Client: The target is a Cyanovirin-N domain-containing protein from an unclassified Pseudogymnoascus.

Target sequence: MHFTGTALSLLLALPLPLANPCASGEIGIGYTVFTSIGTGPGGPGPTHVDSTIFADNCDTLDNAADRSNFCTASWSDGYGASCYENDALSVLVPGQLYFPCYKPSGNGLCGNFLFGHAQVFFCCQKLG

Starting binder: ESDGVKAYRKERDGKIYYLIIFRGNPIPMRVEKDGKVRMSFDLPPEEADALRRALDRVARKFGGVRFRVRPNEKDPNKLDVEAELL

Modelled complex:
């Protein structure tokens, strides 16, 4: 049992996992990028960029297909973004307004997969 | 009273953020503490007096800011809103 304390100390010394781009209770807005896989002479297919609203755990809350500008994207009912000089300043999800939005301190990655990645450009504080 | 205007002010990282929701239309602005900002919105010119009155109420509520409303010079169906910290 006395080595249990040592094992706990070693576990506590392990590197912390990478933090999500936004704080708990916030949401993110940015992009999800996919590359189609091609096996023919032309190589991989085209790259697609979707505008995406993310939960604080990087789950997708809403996605606007083939929209490379979240300030002008067509979101689902009850979702929206309001921008100042192409920066998101507020994000609406059903029943909740988030304001202000700010750039994350890190690289904003919510995922990096073999065929794409998801990246947060702004984190938004819950209003109220 | 009708919910013609809702307004929020937040400060973060040396910047002041305004979100003004005028008749359901969001008007977001980010102003440096010693700065001035101008933005254009798709609001018809007949809305100018109502918007000006709403922004005057917002300015009185928060203090330290002045809003101005002008017709857009390039598009007569747009209004420009200018915010200046006092």

Consultant: Every structure and outcome here is a computed prediction, unconfirmed by experiment.

Client: In the binder's first three strands, Arg12 touches target Tyr102, Leu19 touches Ser90, Leu97 and Phe99, and Pro28 touches Ser82 and Leu89. Do asparagine, glutamine and phenylalanine in their respective places favour binding or disfavour it?

Consultant: They strongly disfavour predicted binding, leaving no reliable pose. Glutamine may be too polar for that greasy patch, and phenylalanine too bulky.

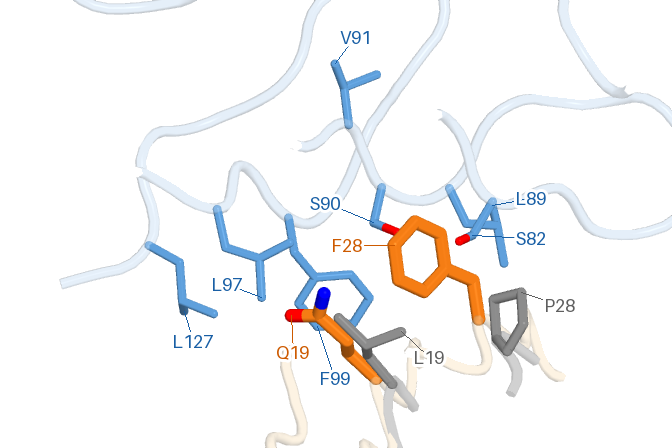
Phe28 and Gln19, laid onto the earlier pose near target Leu89 and Phe99, with old side chains gray, new ones orange and target residues blue. The close-ups each come from a single predicted structure, whose polar contacts are dashed; the discussion ignores those that don't recur across predictions.

Client: Binder Tyr17, in strand two, meets target Leu89, Phe99 and Pro100; Arg30, in strand three, forms a salt bridge with target Asp87. Would proline in place of Tyr17, phenylalanine in place of Arg30 and isoleucine in place of Arg12 be a gain or a loss?

Consultant: A large predicted loss, with no convincing placement. Proline tends to disrupt strands, and phenylalanine cannot pair with a charge.

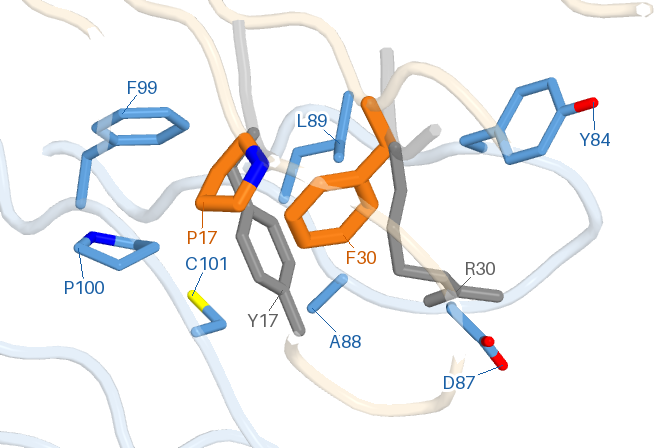
Phe30 and Pro17 near target Asp87, Leu89 and Phe99.

Client: Binder Ile21, in strand two, grazes target Leu97; Val37, in strand four, meets target Tyr84. Do glutamate in place of Ile21, arginine in place of Val37 and phenylalanine in place of Arg12 push affinity up or down?

Consultant: Down, by prediction, and the pose is uncertain. Charges may sit poorly beside those hydrophobic residues.

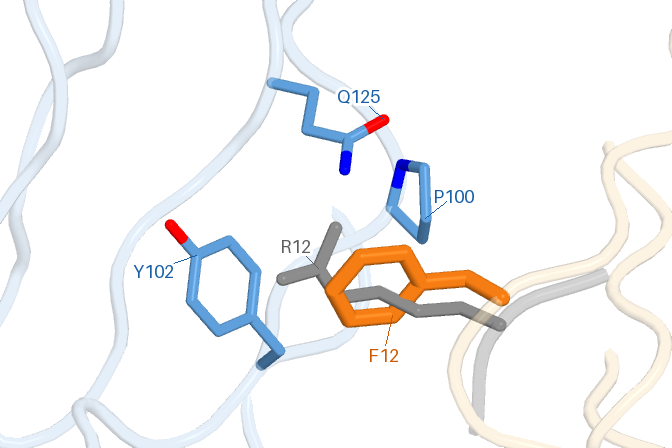
Phe12 near target Pro100, Tyr102 and Gln125.

Client: Binder Tyr8, in strand one, rests on target Phe99 and Leu127. How do valine in place of Tyr8 and tryptophan in place of Arg12 affect binding?

Consultant: The model disfavours them and settles on no pose. Valine may be too short to cover that surface.

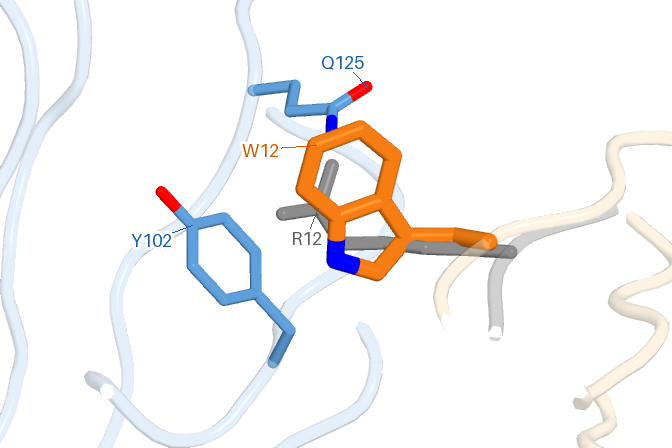
Trp12 near target Tyr102 and Gln125.

Client: Binder Lys10, in strand one, lies against target Phe99 and Pro100; Met29, in strand three, brushes target Tyr84 and Leu89. Are isoleucine in place of Lys10, leucine in place of Met29 and methionine in place of Tyr8 a gain or a loss?

Consultant: A predicted loss. Without a dependable pose, the cause is unclear.

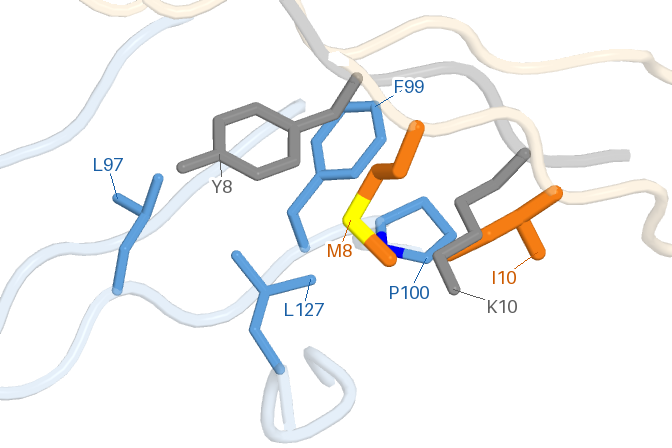
Ile10 and Met8 near target Phe99, Pro100 and Leu127.

Client: Binder Tyr18, in strand two, skims target Phe99; Pro26, in strand three, meets target Ser82. Which way do phenylalanine in place of Tyr18 and isoleucine in place of Pro26 move affinity?

Consultant: Up, in the prediction, making this the best design so far. Phe18 remains peripheral, while Ile26 makes a backbone hydrogen bond to target Ser82. Proline lacks an amide hydrogen, so replacing it may help, though neither mutation is isolated.

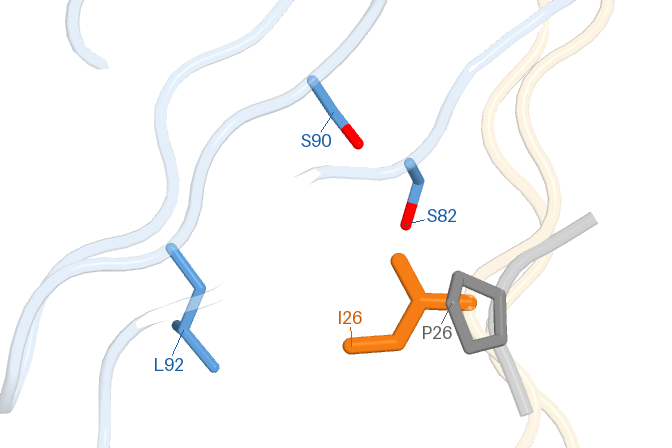
Ile26 near target Ser82, Ser90 and Leu92.

Client: Binder Gly4, in a loop, has no lasting target contact. Do aspartate in place of Gly4, arginine in place of Lys10 and histidine in place of Tyr17 favour binding?

Consultant: They favour predicted binding and join the best design so far. Arg10 and His17 both lie on target Phe99 and Pro100, and Asp4 stays clear. Binder Met39 gains target Leu89, which position 17 releases, but Ile26's hydrogen bond and Arg30's contact with target Tyr84 disappear. The contacts don't clearly explain the gain.

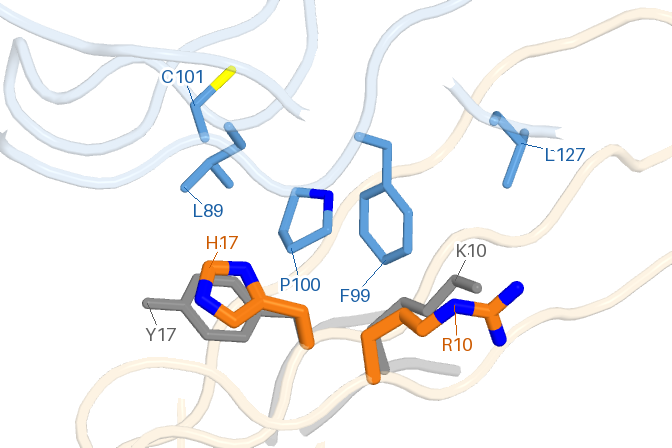
His17 and Arg10 near target Phe99 and Pro100.

Client: Binder Met39, in strand four, now spans target Tyr84 and Leu89. Would isoleucine in place of both Met39 and Arg10 be a gain or a loss?

Consultant: A large computed loss. Ile10 keeps its partners and binder Arg12 gains a hydrogen bond to target Gln125, but Ile39 misses Leu89. Methionine's reach or arginine's charge may matter.

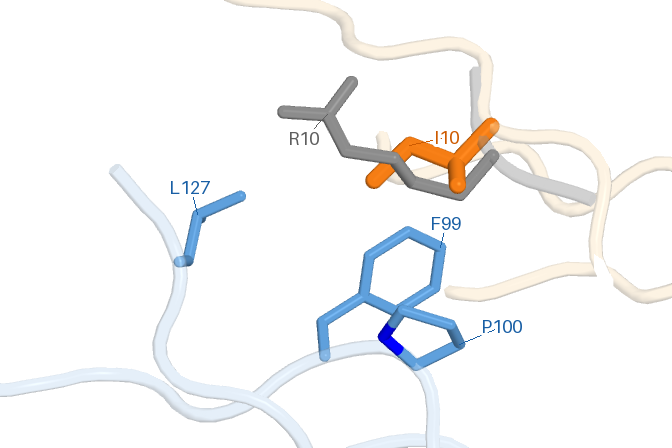
Ile10 near target Phe99 and Pro100.

Client: Binder Asp13, in a loop, grazes target Tyr102; Ile26 now meets target Leu97. Where do phenylalanine in place of Asp13, leucine in place of Ile26 and isoleucine in place of Arg10 send affinity?

Consultant: Far down, the model predicts, and the binder docks differently. Phe13 lands on target Tyr84, Asp87 and Leu89, Leu26 adds Gly80, Ala81 and Leu92, and Ile10 loses Pro100. The exposed phenylalanine may encourage a poorer arrangement.

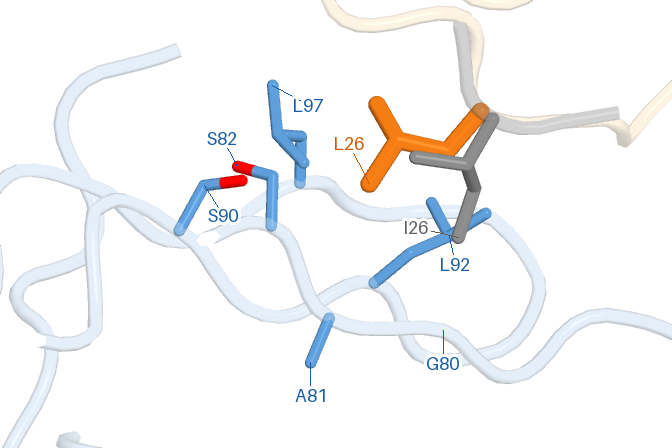
Leu26 near target Gly80, Ala81, Leu92 and Leu97, with the old binder laid onto the new pose.

Client: Binder Pro28 still meets target Ser82 and Leu89. Do histidine in place of Pro28 and leucine in place of Arg12 help or hinder binding?

Consultant: They greatly hinder predicted binding, and no credible pose remains. Like phenylalanine, histidine may crowd position 28.

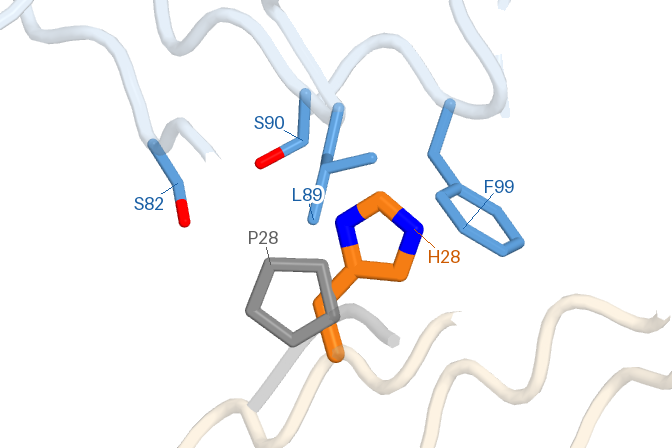
His28 near target Ser82 and Leu89.

Client: Binder Leu19 rests on target Leu97 and Phe99; Arg38, in strand four, brushes target Tyr84. Would phenylalanine in place of Leu19, with methionine in place of both Ile21 and Arg38, gain or lose?

Consultant: They lose heavily in the model, with no reliable docking. Position 19 may need leucine's shape as well as its hydrophobicity.

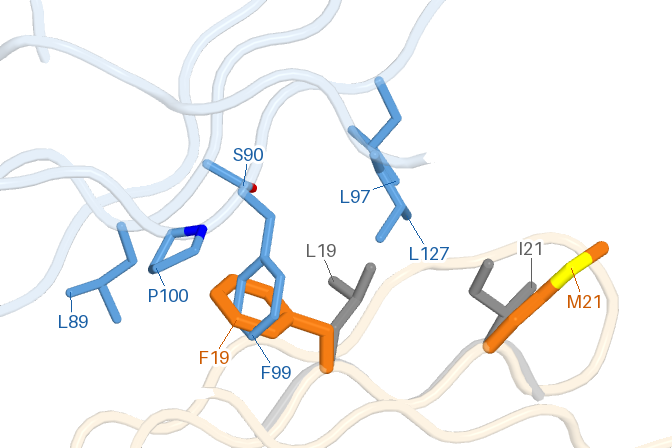
Phe19 and Met21, laid onto the earlier pose near target Leu97 and Phe99.

Client: Binder Arg12 still meets target Tyr102. Do tyrosine in place of Arg12 and isoleucine in place of Phe18 raise or lower affinity?

Consultant: They lower predicted affinity. Both keep their contacts and binder Pro28 gains target Phe99, but Met39 loses target Leu89. A neutral ring may not replace arginine's positive charge beside Tyr102.

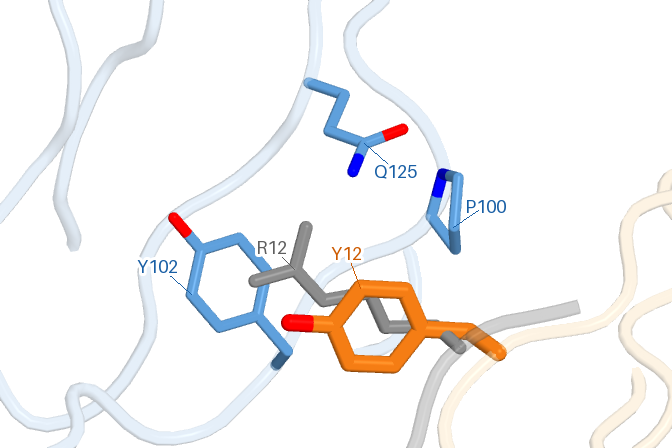
Tyr12 near target Tyr102 and Gln125.

Client: Binder His17 covers target Phe99 and Pro100. Is binding favoured by isoleucine in place of His17, alanine in place of Arg12 and tryptophan in place of Val37?

Consultant: It is strongly disfavoured in the prediction. Ile17 trades target Pro100 for Leu89, Ala12 meets Pro100, and binder Asp13 takes over Tyr102. Trp37 keeps target Tyr84 but may displace Met39, which loses both partners.

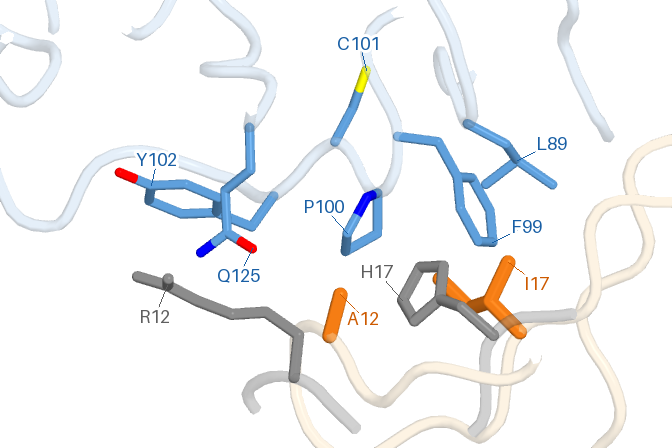
Ile17 and Ala12 near target Leu89, Phe99, Pro100 and Tyr102.

Client: Would methionine in place of His17, valine in place of Phe18 and tryptophan in place of Met39, which meets target Tyr84 and Leu89, be a gain or a loss?

Consultant: A large predicted loss. Met17 and Val18 preserve their contacts, but Trp39 finds no stable partner and binder Arg30 stops packing against target Asp87 and Leu89. Tryptophan probably fits poorly there.

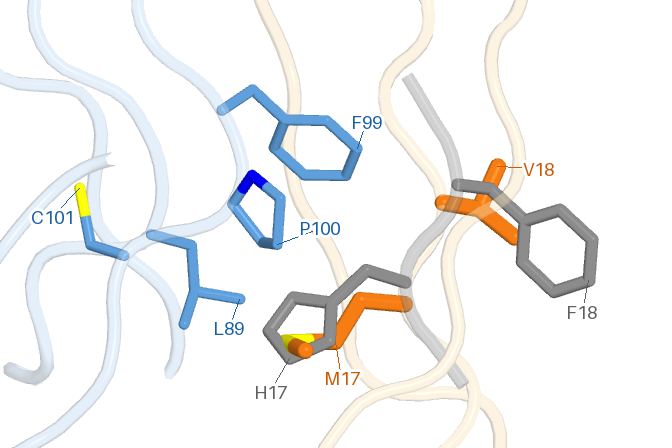
Met17 and Val18 near target Phe99 and Pro100.

Client: Binder Arg10 still spans target Phe99 and Pro100. Do histidine in place of Arg10, phenylalanine in place of Arg12 and isoleucine in place of Phe18 push affinity up or down?

Consultant: Sharply down, as computed. Phe12 and Ile18 keep their contacts, but His10 loses Phe99, perhaps for lack of reach.

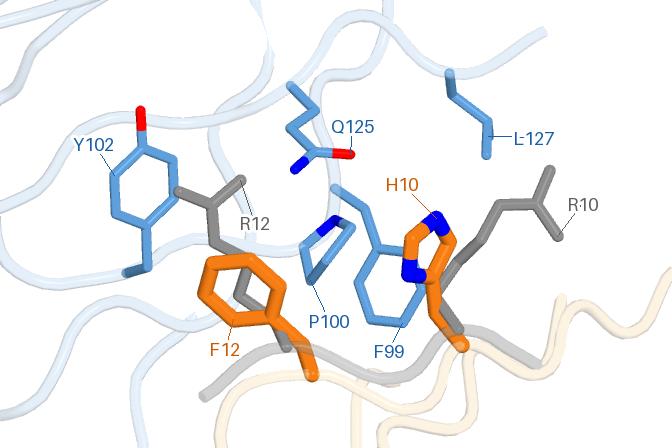
His10 and Phe12 near target Phe99, Pro100 and Tyr102.

Client: Binder Glu1, at the chain's start, has no regular target contact, and Ile21 only grazes target Leu97. Do glutamine in place of Glu1, leucine in place of Ile21 and alanine in place of Pro28 favour binding or disfavour it?

Consultant: They favour predicted binding, giving a new best design so far. Leu21 settles against target Leu97, Ala28 keeps Leu89 but releases Ser82, and Gln1 stays free. A small residue at 28 may let leucine approach, though the credit can't be divided.

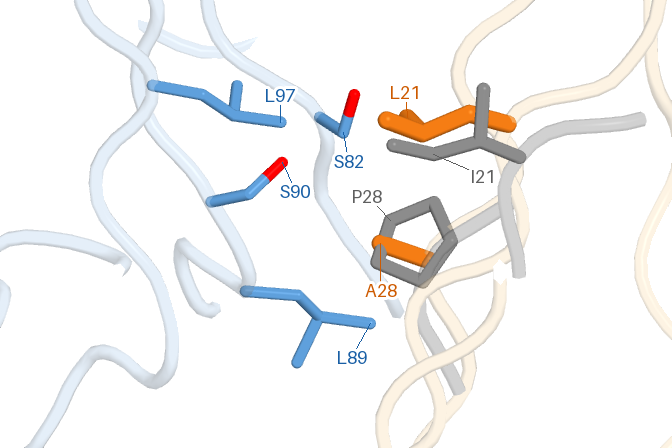
Ala28 and Leu21 near target Leu89 and Leu97.

Client: Binder Arg30 still pairs with target Asp87. Would phenylalanine in place of Arg10, with leucine in place of both Phe18 and Arg30, be a gain or a loss?

Consultant: A large predicted loss, without a trustworthy pose. Removing the salt bridge is again a plausible cause.

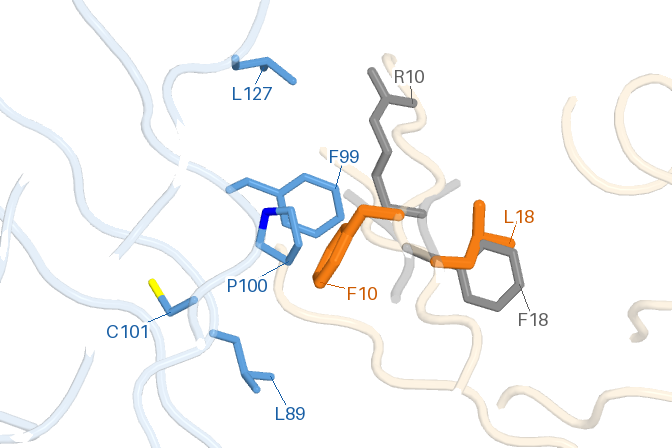
Phe10 and Leu18, laid onto the earlier pose near target Phe99 and Pro100.

Client: Which design is best overall?

Consultant: The one carrying Gln1, Asp4, Arg10, His17, Phe18, Leu21, Ile26 and Ala28. Its interface is confidently modelled, and its predicted binding is far better than the start's.

Final binder: QSDDVKAYRRERDGKIHFLILFRGNIIAMRVEKDGKVRMSFDLPPEEADALRRALDRVARKFGGVRFRVRPNEKDPNKLDVEAELL

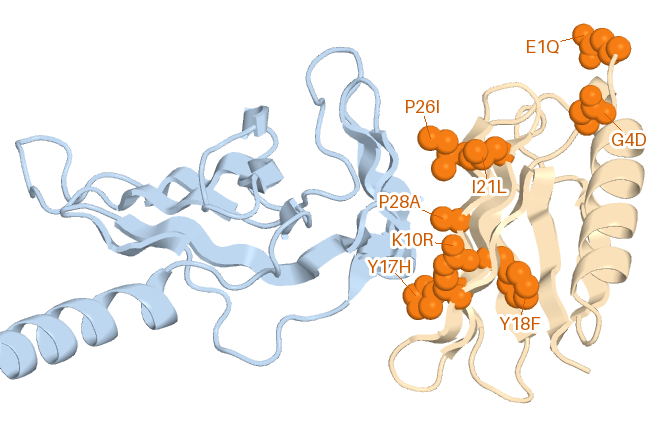
The final complex, target pale blue and binder pale orange, with changed side chains as orange spheres.

Client: What does this target want from a binder?

Consultant: The predictions favour a sheet that covers its hydrophobic strands. Binder Tyr8, Leu19, Leu21 and Ile26 supply nonpolar surface for the patch of target Leu97, Phe99 and Leu127, while long Arg10 and compact His17 cover Phe99 and Pro100. Small Ala28, Val37 and flexible Met39 suit the region of target Leu89 and Tyr84. Keep Arg30 for its salt bridge to target Asp87, and Arg12 to lie against Tyr102 and hydrogen-bond to Gln125.

Avoid rings at binder positions 19, 28, 37 and 39, proline at 17, polar residues at 19 and 21, and losing the positive charge at 10, 12 or 30. Every variant combines mutations, so each preference is an inference.